SarZ is a helix-turn-helix transcriptional regulator from Bacilli. The site addressed here was mostly helical, combining a patch near the N-terminus with a longer stretch toward the C-terminus.

Target sequence: MTLANQLCFSVYHASRLFIKFYQQALQPFALTYPQYLVLLALWEEDRQPLHALGEQLDFGSNTLTPLLKRMENKGWLTRQLGSSDHRQLIIQLTEKGRASKTAIFQAIRLCVTQQNIDPERYQSTLKQNHELIATLEKMLD

Starting design, a 67-residue minibinder: QKSEKEVYEEVYKKFLKEFEEALKSFRIIRKHSNKDDPGLPSEEEYAKFLREGYGKELAREIRRRLQ

In silico complex, binder last:
């Protein structure tokens, strides 16, 4: 196997394992990992148009629309037509969605990071991953 | 500089505050959720999860600060 293929498969495998750890921590909240990503985006900037959220998360509309409907049905967020642009759905957190950040972050922290991850190695890996992402993005331009 | 006892008390106080904030956040989730949702733990089950997690973290964080 080539060195390039080894890196590709390694990143893929790590991504799957990371998602698995997050799904264990998210189970008490009845959230999937993609739903958690939506909450992450809205905790950073609430009241986003649907298409902006889709671009930020790299979700197609065929994936995002039913996902948001399920989250709305469970009371995490609302979907509302924009008052100035009625063609745009605005996605906004409910009280439940807004207030849940601390409980969810602590569950993730305690579940995922209890694996005795060396903080220096964690930061080094994060930095290298950011550099890889930037390189790949440049290659796709 | 700081004694072991002082470091212990600081870490314990910090973790107790974080525990209380997480539990308060979870109570709001429960308040706005269906009582019969089988996927949501009770407040007591969530509190037990937090106590076990913070218990494991306590010794580790104290050692880190005393390095």
């Amino acid at each position: 196997m080539t060195l390039a293929n080894q890196l590709c498969f390694s990143v893929y495998h790590a991504s799957r394992l990371f998602i698995k750890f997050y799904q264990q921590a998210l189970q008490p909240f009845a959230l999937t990992y993609p739903q958690y990503l939506v909450l992450l985006a809205l905790w950073e900037e609430d009241r986003q148009p649907l298409h902006a959220l889709g671009e930020q998360l790299d979700f197609g509309s065929n994936t995002l629309t039913p996902l948001l409907k399920r989250m709305e049905n469970k009371g995490w967020l609302t979907r509302q037509l924009g008052s100035s642009d009625h063609r745009q759905l605005i996605i906004q957190l409910t009280e439940k969605g807004r207030a849940s950040k601390t409980a969810i972050f602590q569950a993730i922290r305690l579940c995922v990071t209890q694996q005795n991850i060396d903080p220096e190695r964690y930061q080094s890996t994060l930095k290298q991953n950011h550099e890889l992402i930037a390189t790949l993005e440049k290659m796709l331009d | 500089q700081k004694s072991e006892k002082e470091v212990y008390e600081e870490v314990y106080k910090k973790f107790l505050k974080e525990f209380e904030e997480a539990l308060k956040s979870f109570r709001i989730i429960r308040k706005h959720s269906n009582k019969d949702d089988p996927g949501l733990p009770s407040e007591e089950e969530y509190a037990k999860f937090l106590r076990e997690g913070y218990g494991k973290e306590l010794a580790r964080e104290i050692r880190r600060r005393l390095q």

The binder used two helices and their connecting loop to cover target Pro28 and Phe29 and the surface from Glu95 to Asn116. All structures and binding effects described here were computed, and none was measured. Each mutant was made from the running best, initially the starting design, and compared with it.

E21M+Y54L changed Glu21 in the binder's first helix, which grazed target Thr102, and Tyr54 in its second, which hydrogen-bonded to target Gln106 and lay against Leu110. The mutant ranked worse and was dropped. It had no reliable binding geometry, so poorer cover of target Leu110 was only one possible cause.

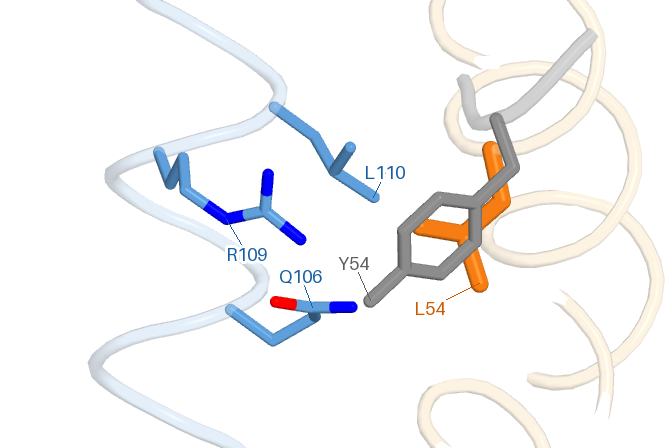
Y54L near target Gln106, Arg109 and Leu110, with the old side chain in gray, the new one in orange and target residues in blue. The close-ups each come from a single predicted structure, whose polar contacts are dashed; the discussion ignores those that don't recur across predictions.

G53Y+E57R altered the second helix, where Gly53 sat just within reach of target Leu110 and Gln114, and Glu57 formed a salt bridge with target Arg109. This pair came out far behind in the prediction and could not be placed with confidence. Arginine may have been repelled by target Arg109, and tyrosine may have lacked room where glycine had fitted.

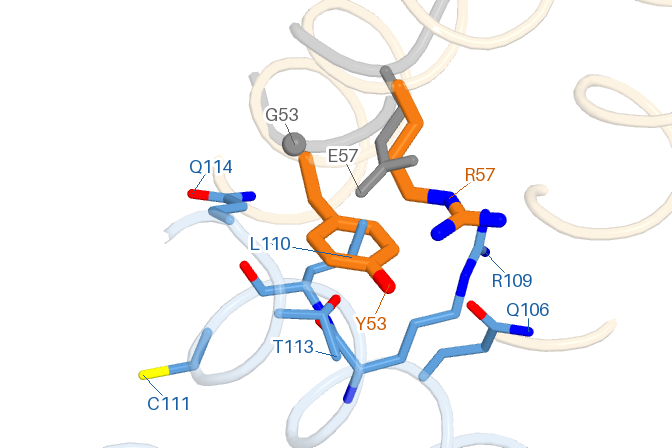
G53Y+E57R overlaid on the earlier design's pose, near target Arg109, Leu110 and Gln114.

In P41I+K56T, the binder gave up loop residue Pro41, which rested on target Pro28, and Lys56, which brushed target Gln114. The mutant ranked better and became the running best. Ile41 kept the packing and added a backbone-to-backbone hydrogen bond with target Pro28, Thr56 made no lasting contact, and binder Tyr46 gained contact with target Phe29. Proline lacks a backbone NH, so supplying one plausibly helped, although neither mutation was tried alone.

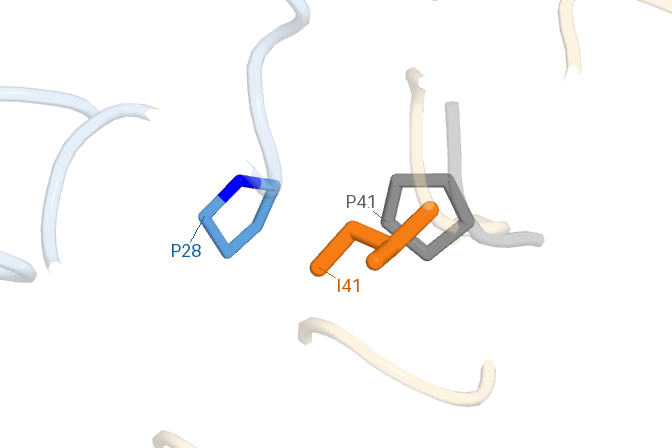
P41I beside target Pro28.

A22L+F49M replaced Ala22, which faced target Gln106 from the first helix, and Phe49, which covered target Ala107, Leu110 and Cys111 from the second. The mutant was predicted to bind far more weakly, with no trustworthy pose. Leucine may have crowded a tight spot, or flexible methionine may have covered the nonpolar patch less well than a ring.

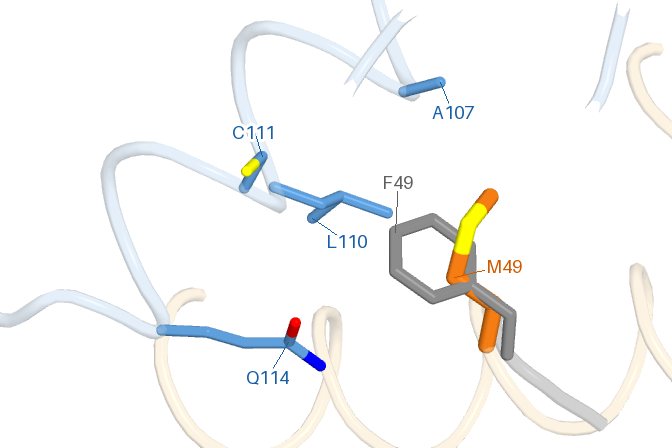
F49M near target Ala107, Leu110 and Cys111.

L40V+Y46K changed two binder residues touching target Phe29: Leu40 in the loop and Tyr46 in the second helix. The tyrosine also lay against target Ala103 and hydrogen-bonded to its backbone. The result ranked far worse, and its placement was uncertain. Putting a charge on this nonpolar surface was a likely cost, perhaps compounded by valine's shorter reach.

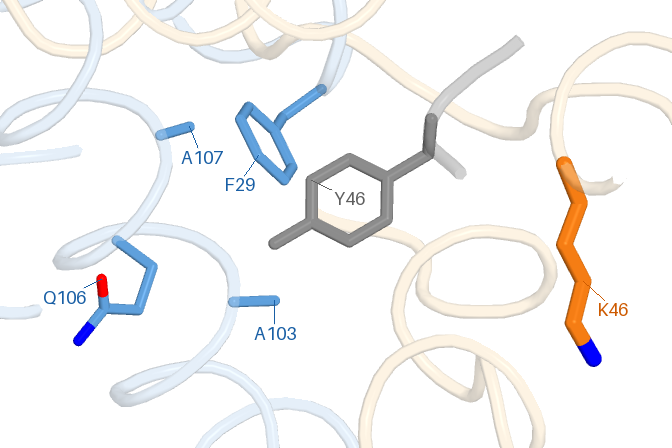
Y46K overlaid on the earlier design's pose, near target Phe29 and Ala103.

I29W+G39L enlarged Ile29, a first-helix residue against target Phe29 and Ser100, and loop residue Gly39, which skimmed target Gln27 through Ala30. The combination was predicted to be deleterious. Trp29 kept both partners and also reached target Trp76 and Lys96, but Leu39 found no steady partner, and a salt bridge between binder Asp37 and target Lys74 disappeared. Added bulk at either position may have disturbed the loop.

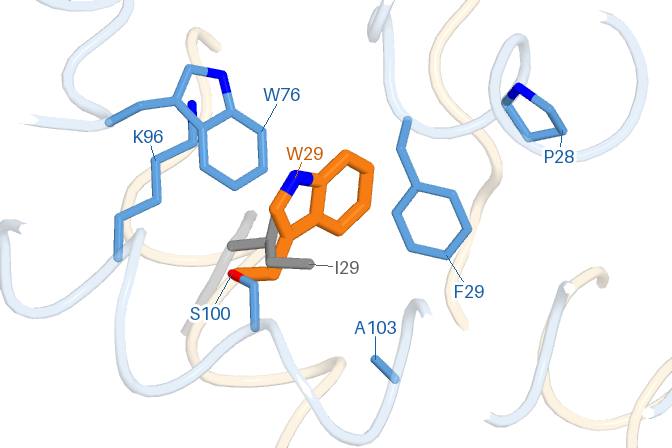
I29W among target Phe29, Trp76, Lys96 and Ser100.

F15Y+Y54F added a hydroxyl to first-helix Phe15, which had no stable target contact, and removed one from Tyr54, the partner of target Gln106 and Leu110. This mutant came out ahead in the prediction, and both mutations were carried forward. Tyr15 lightly touched target Arg109, while Phe54 lay against target Gln106 and Leu110 without the hydrogen bond. That bond therefore seemed dispensable, though the gain could have come from either position.

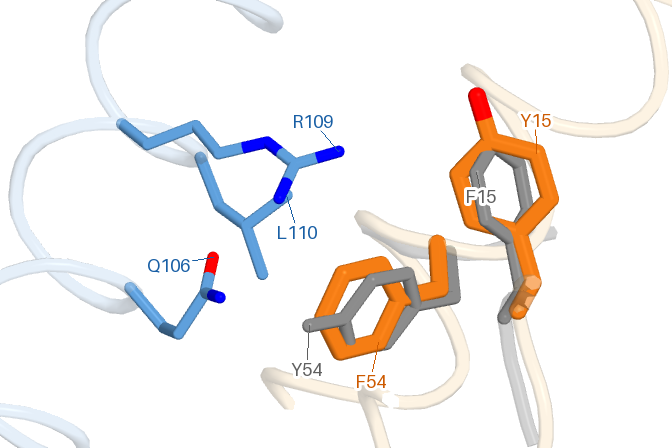
F15Y+Y54F near target Gln106, Arg109 and Leu110.

F26Y+H32Y+R60L involved both binder helices. Phe26 touched target Phe29, His32 rested on target Glu95 and Lys96, and Arg60 hydrogen-bonded to target Asn116 and the Thr113 backbone. The mutant ranked worse. Tyr26 kept its contact and added target Ala103, and Tyr32 kept the histidine's partners, but Leu60 no longer engaged the target. Losing the arginine's hydrogen bonds was the most apparent explanation.

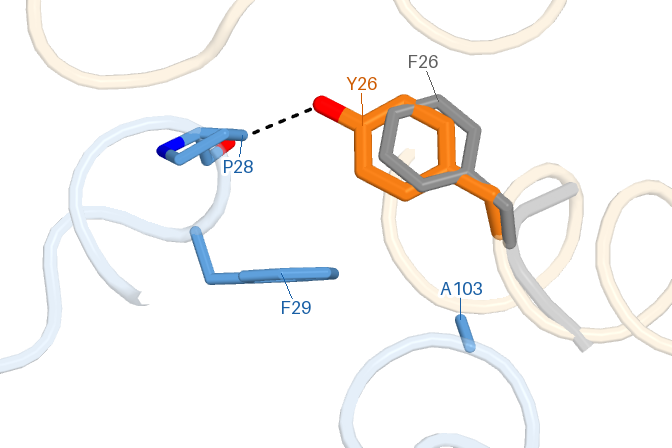
F26Y beside target Pro28, Phe29 and Ala103.

I29V+H32Y+I41W tried the same replacement of His32 in different company. Binder Ile29 had contacted target Phe29 and Ser100, and Ile41 had packed and hydrogen-bonded with target Pro28. Predicted to bind more tightly, this mutant became the running best. Val29 met target Lys96 and Ser100, Tyr32 stayed on target Glu95 and Lys96, and Trp41 spread across target Gln27 and Pro28 with the backbone bond intact. Binder Phe26 gained target Pro28, while Tyr46 lost target Phe29 and Phe54 lost target Gln106. The broad indole ring may have helped, but its contribution was not isolated.

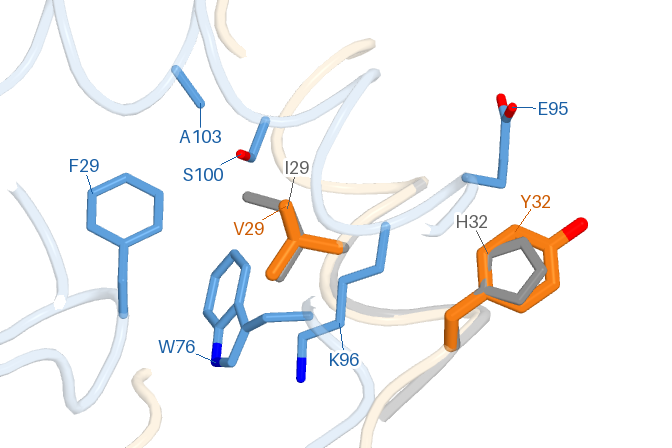
I29V+H32Y near target Phe29, Glu95, Lys96 and Ser100.

S25L+V29E changed the first helix, where Ser25 nestled against target Thr102 and Ala103 and hydrogen-bonded to the backbone of Ala99 and Ala103. Binder Val29 touched target Lys96 and Ser100. The prediction put this mutant far behind, without a dependable pose. Leucine could not reproduce the serine's bonds and was probably too large, while glutamate may have partly buried a charge.

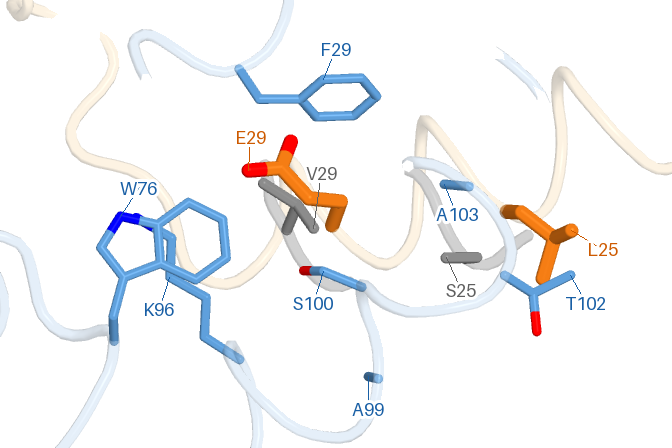
S25L+V29E near target Lys96, Ala99, Ser100 and Ala103.

A22D+S25P+G39N replaced the same serine, along with Ala22 on target Gln106 and Gly39 at the edge of target Gln27 and Ala30. It ranked far worse, and no convincing complex emerged. Proline probably distorted the helix besides removing the hydroxyl, although the other mutations may also have contributed.

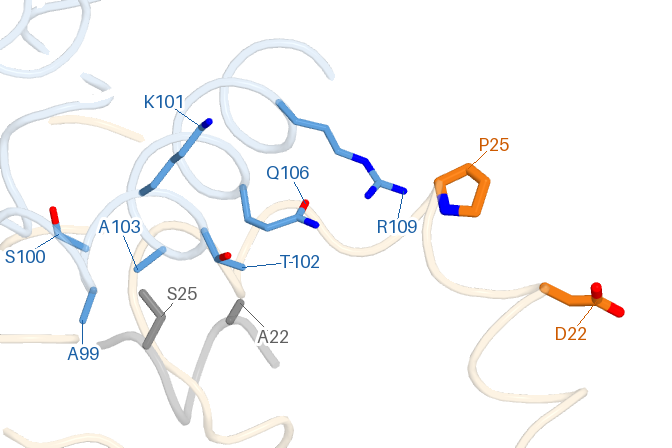
A22D+S25P overlaid on the earlier design's pose, near target Ala99, Ala103 and Gln106.

V29I+Y32R restored isoleucine in place of Val29, beside target Lys96 and Ser100, and removed the Tyr32 ring from target Glu95 and Lys96. The pair was predicted to be strongly deleterious, leaving no reliable contacts to inspect. Since earlier designs had accommodated Ile29, arginine next to the target's positively charged Lys96 was a plausible cause, but an unproven one.

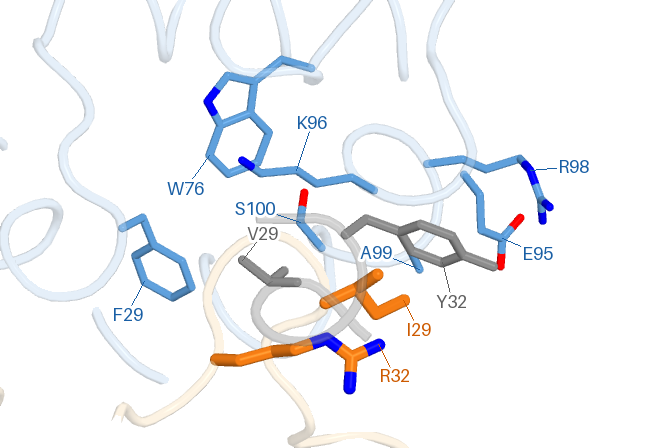
V29I+Y32R overlaid on the earlier design's pose, near target Glu95, Lys96 and Ser100.

E21K+S25A+E57T reversed the charge of Glu21, which grazed target Thr102, and removed the Ser25 hydroxyl that bonded to the target backbone. It also shortened Glu57, which paired with target Arg109, lay along Leu110 and Thr113, and hydrogen-bonded to the latter. Much weaker binding was predicted. Ala25 retained only packing against target Ala103, Lys21 brushed target Gln106, and Thr57 scarcely reached target Thr113 and Gln114. Binder Ile28 and Tyr46 lost target Ala99 and Ala103, respectively. New packing elsewhere, including binder Tyr32 on target Ala99, apparently could not offset the missing polar bonds.

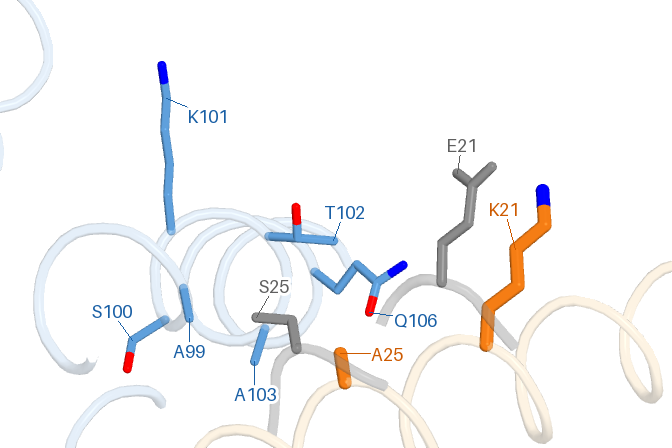
E21K+S25A near target Ala99, Thr102, Ala103 and Gln106.

V29I+W41L enlarged Val29, next to target Lys96 and Ser100, and shrank Trp41, which covered target Gln27 and Pro28. The mutant came out far behind in the prediction. Ile29 touched target Phe29 and Ser100, and Leu41 kept both interactions with target Pro28 but lost Gln27. Binder Phe26 left target Pro28, while Tyr46 regained target Phe29. This suggested that the Val29 and Trp41 combination mattered, though the modest contact changes did not explain the size of the drop.

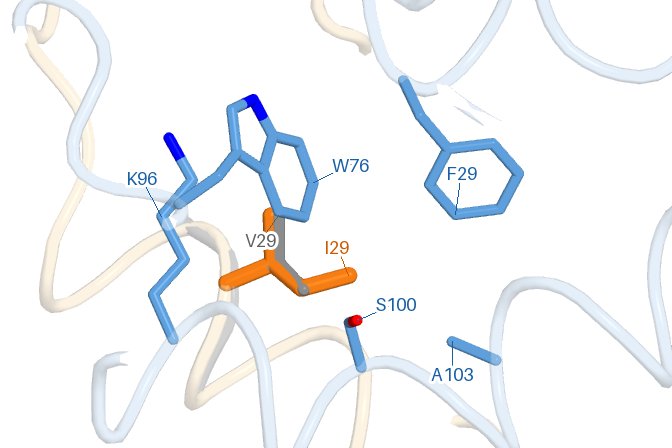
V29I among target Phe29, Trp76, Lys96 and Ser100.

Y46Q+F54M removed two rings from the second helix: Tyr46, which packed and hydrogen-bonded with target Ala103, and Phe54, which sat on target Leu110. It ranked far worse. Met54 reached target Gln106 and Leu110, but Gln46 only skimmed target Pro28, Phe29 and Ala103, and binder Trp41 lost target Gln27. The contacts pointed to the missing tyrosine as the likelier cause.

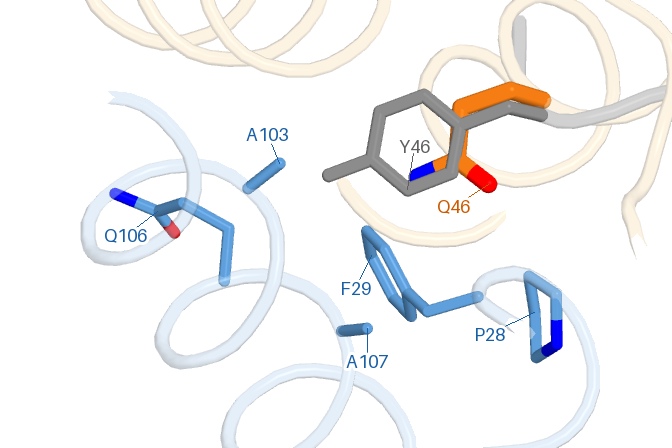
Y46Q near target Pro28, Phe29 and Ala103.

E18L+F49A+F54I replaced first-helix Glu18, a salt-bridge partner of target Arg109, together with Phe49 on target Ala107, Leu110 and Cys111, and Phe54 on target Leu110. The set was predicted to be strongly deleterious, and its binding mode was unresolved. Removing a charge pair and much of the nonpolar cover at once probably left too little to hold this end of the site.

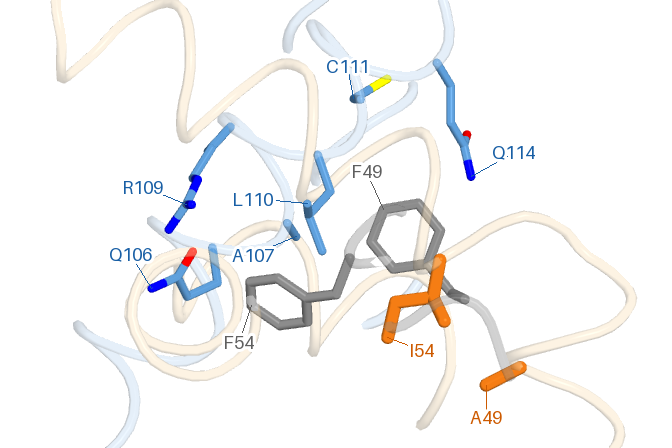
F49A+F54I overlaid on the earlier design's pose, near target Ala107, Leu110 and Cys111.

The best design overall carried F15Y+I29V+H32Y+P41W+Y54F+K56T. It ranked far better than the starting design, and its interface was predicted with confidence.

Final sequence: QKSEKEVYEEVYKKYLKEFEEALKSFRIVRKYSNKDDPGLWSEEEYAKFLREGFGTELAREIRRRLQ

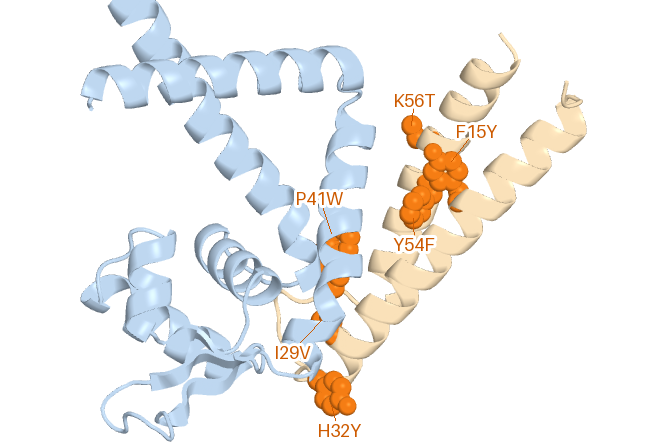
The final complex, with the target in pale blue, the binder in pale orange and side chains that differ from the start as orange spheres.

Taken together, the predictions favored small binder residues where the first helix approached the target closely: Ala22 against target Gln106, Ser25 bonding to the backbone of target Ala99 and Ala103, and Val29 by target Ser100. Around these they favored aromatic side chains, with Phe26 and Trp41 over target Pro28 and its neighbors, Tyr32 along target Glu95 and Lys96, Tyr46 on target Ala103, and Phe49 and Phe54 around target Leu110. Binder Leu40 covered target Phe29. Polar partners completed the modelled interface: Glu18 and Glu57 for target Arg109, Asp37 for target Lys74, and Arg60 for target Thr113 and Asn116.

The predictions disfavored mutants that put bulk at binder positions 22, 25, 39 or 53, introduced charge at 29, 32 or 46, removed the interface rings, or gave up the polar bonds of Ser25, Glu57 or Arg60. Because every mutant combined mutations, each preference at a single position remained an inference.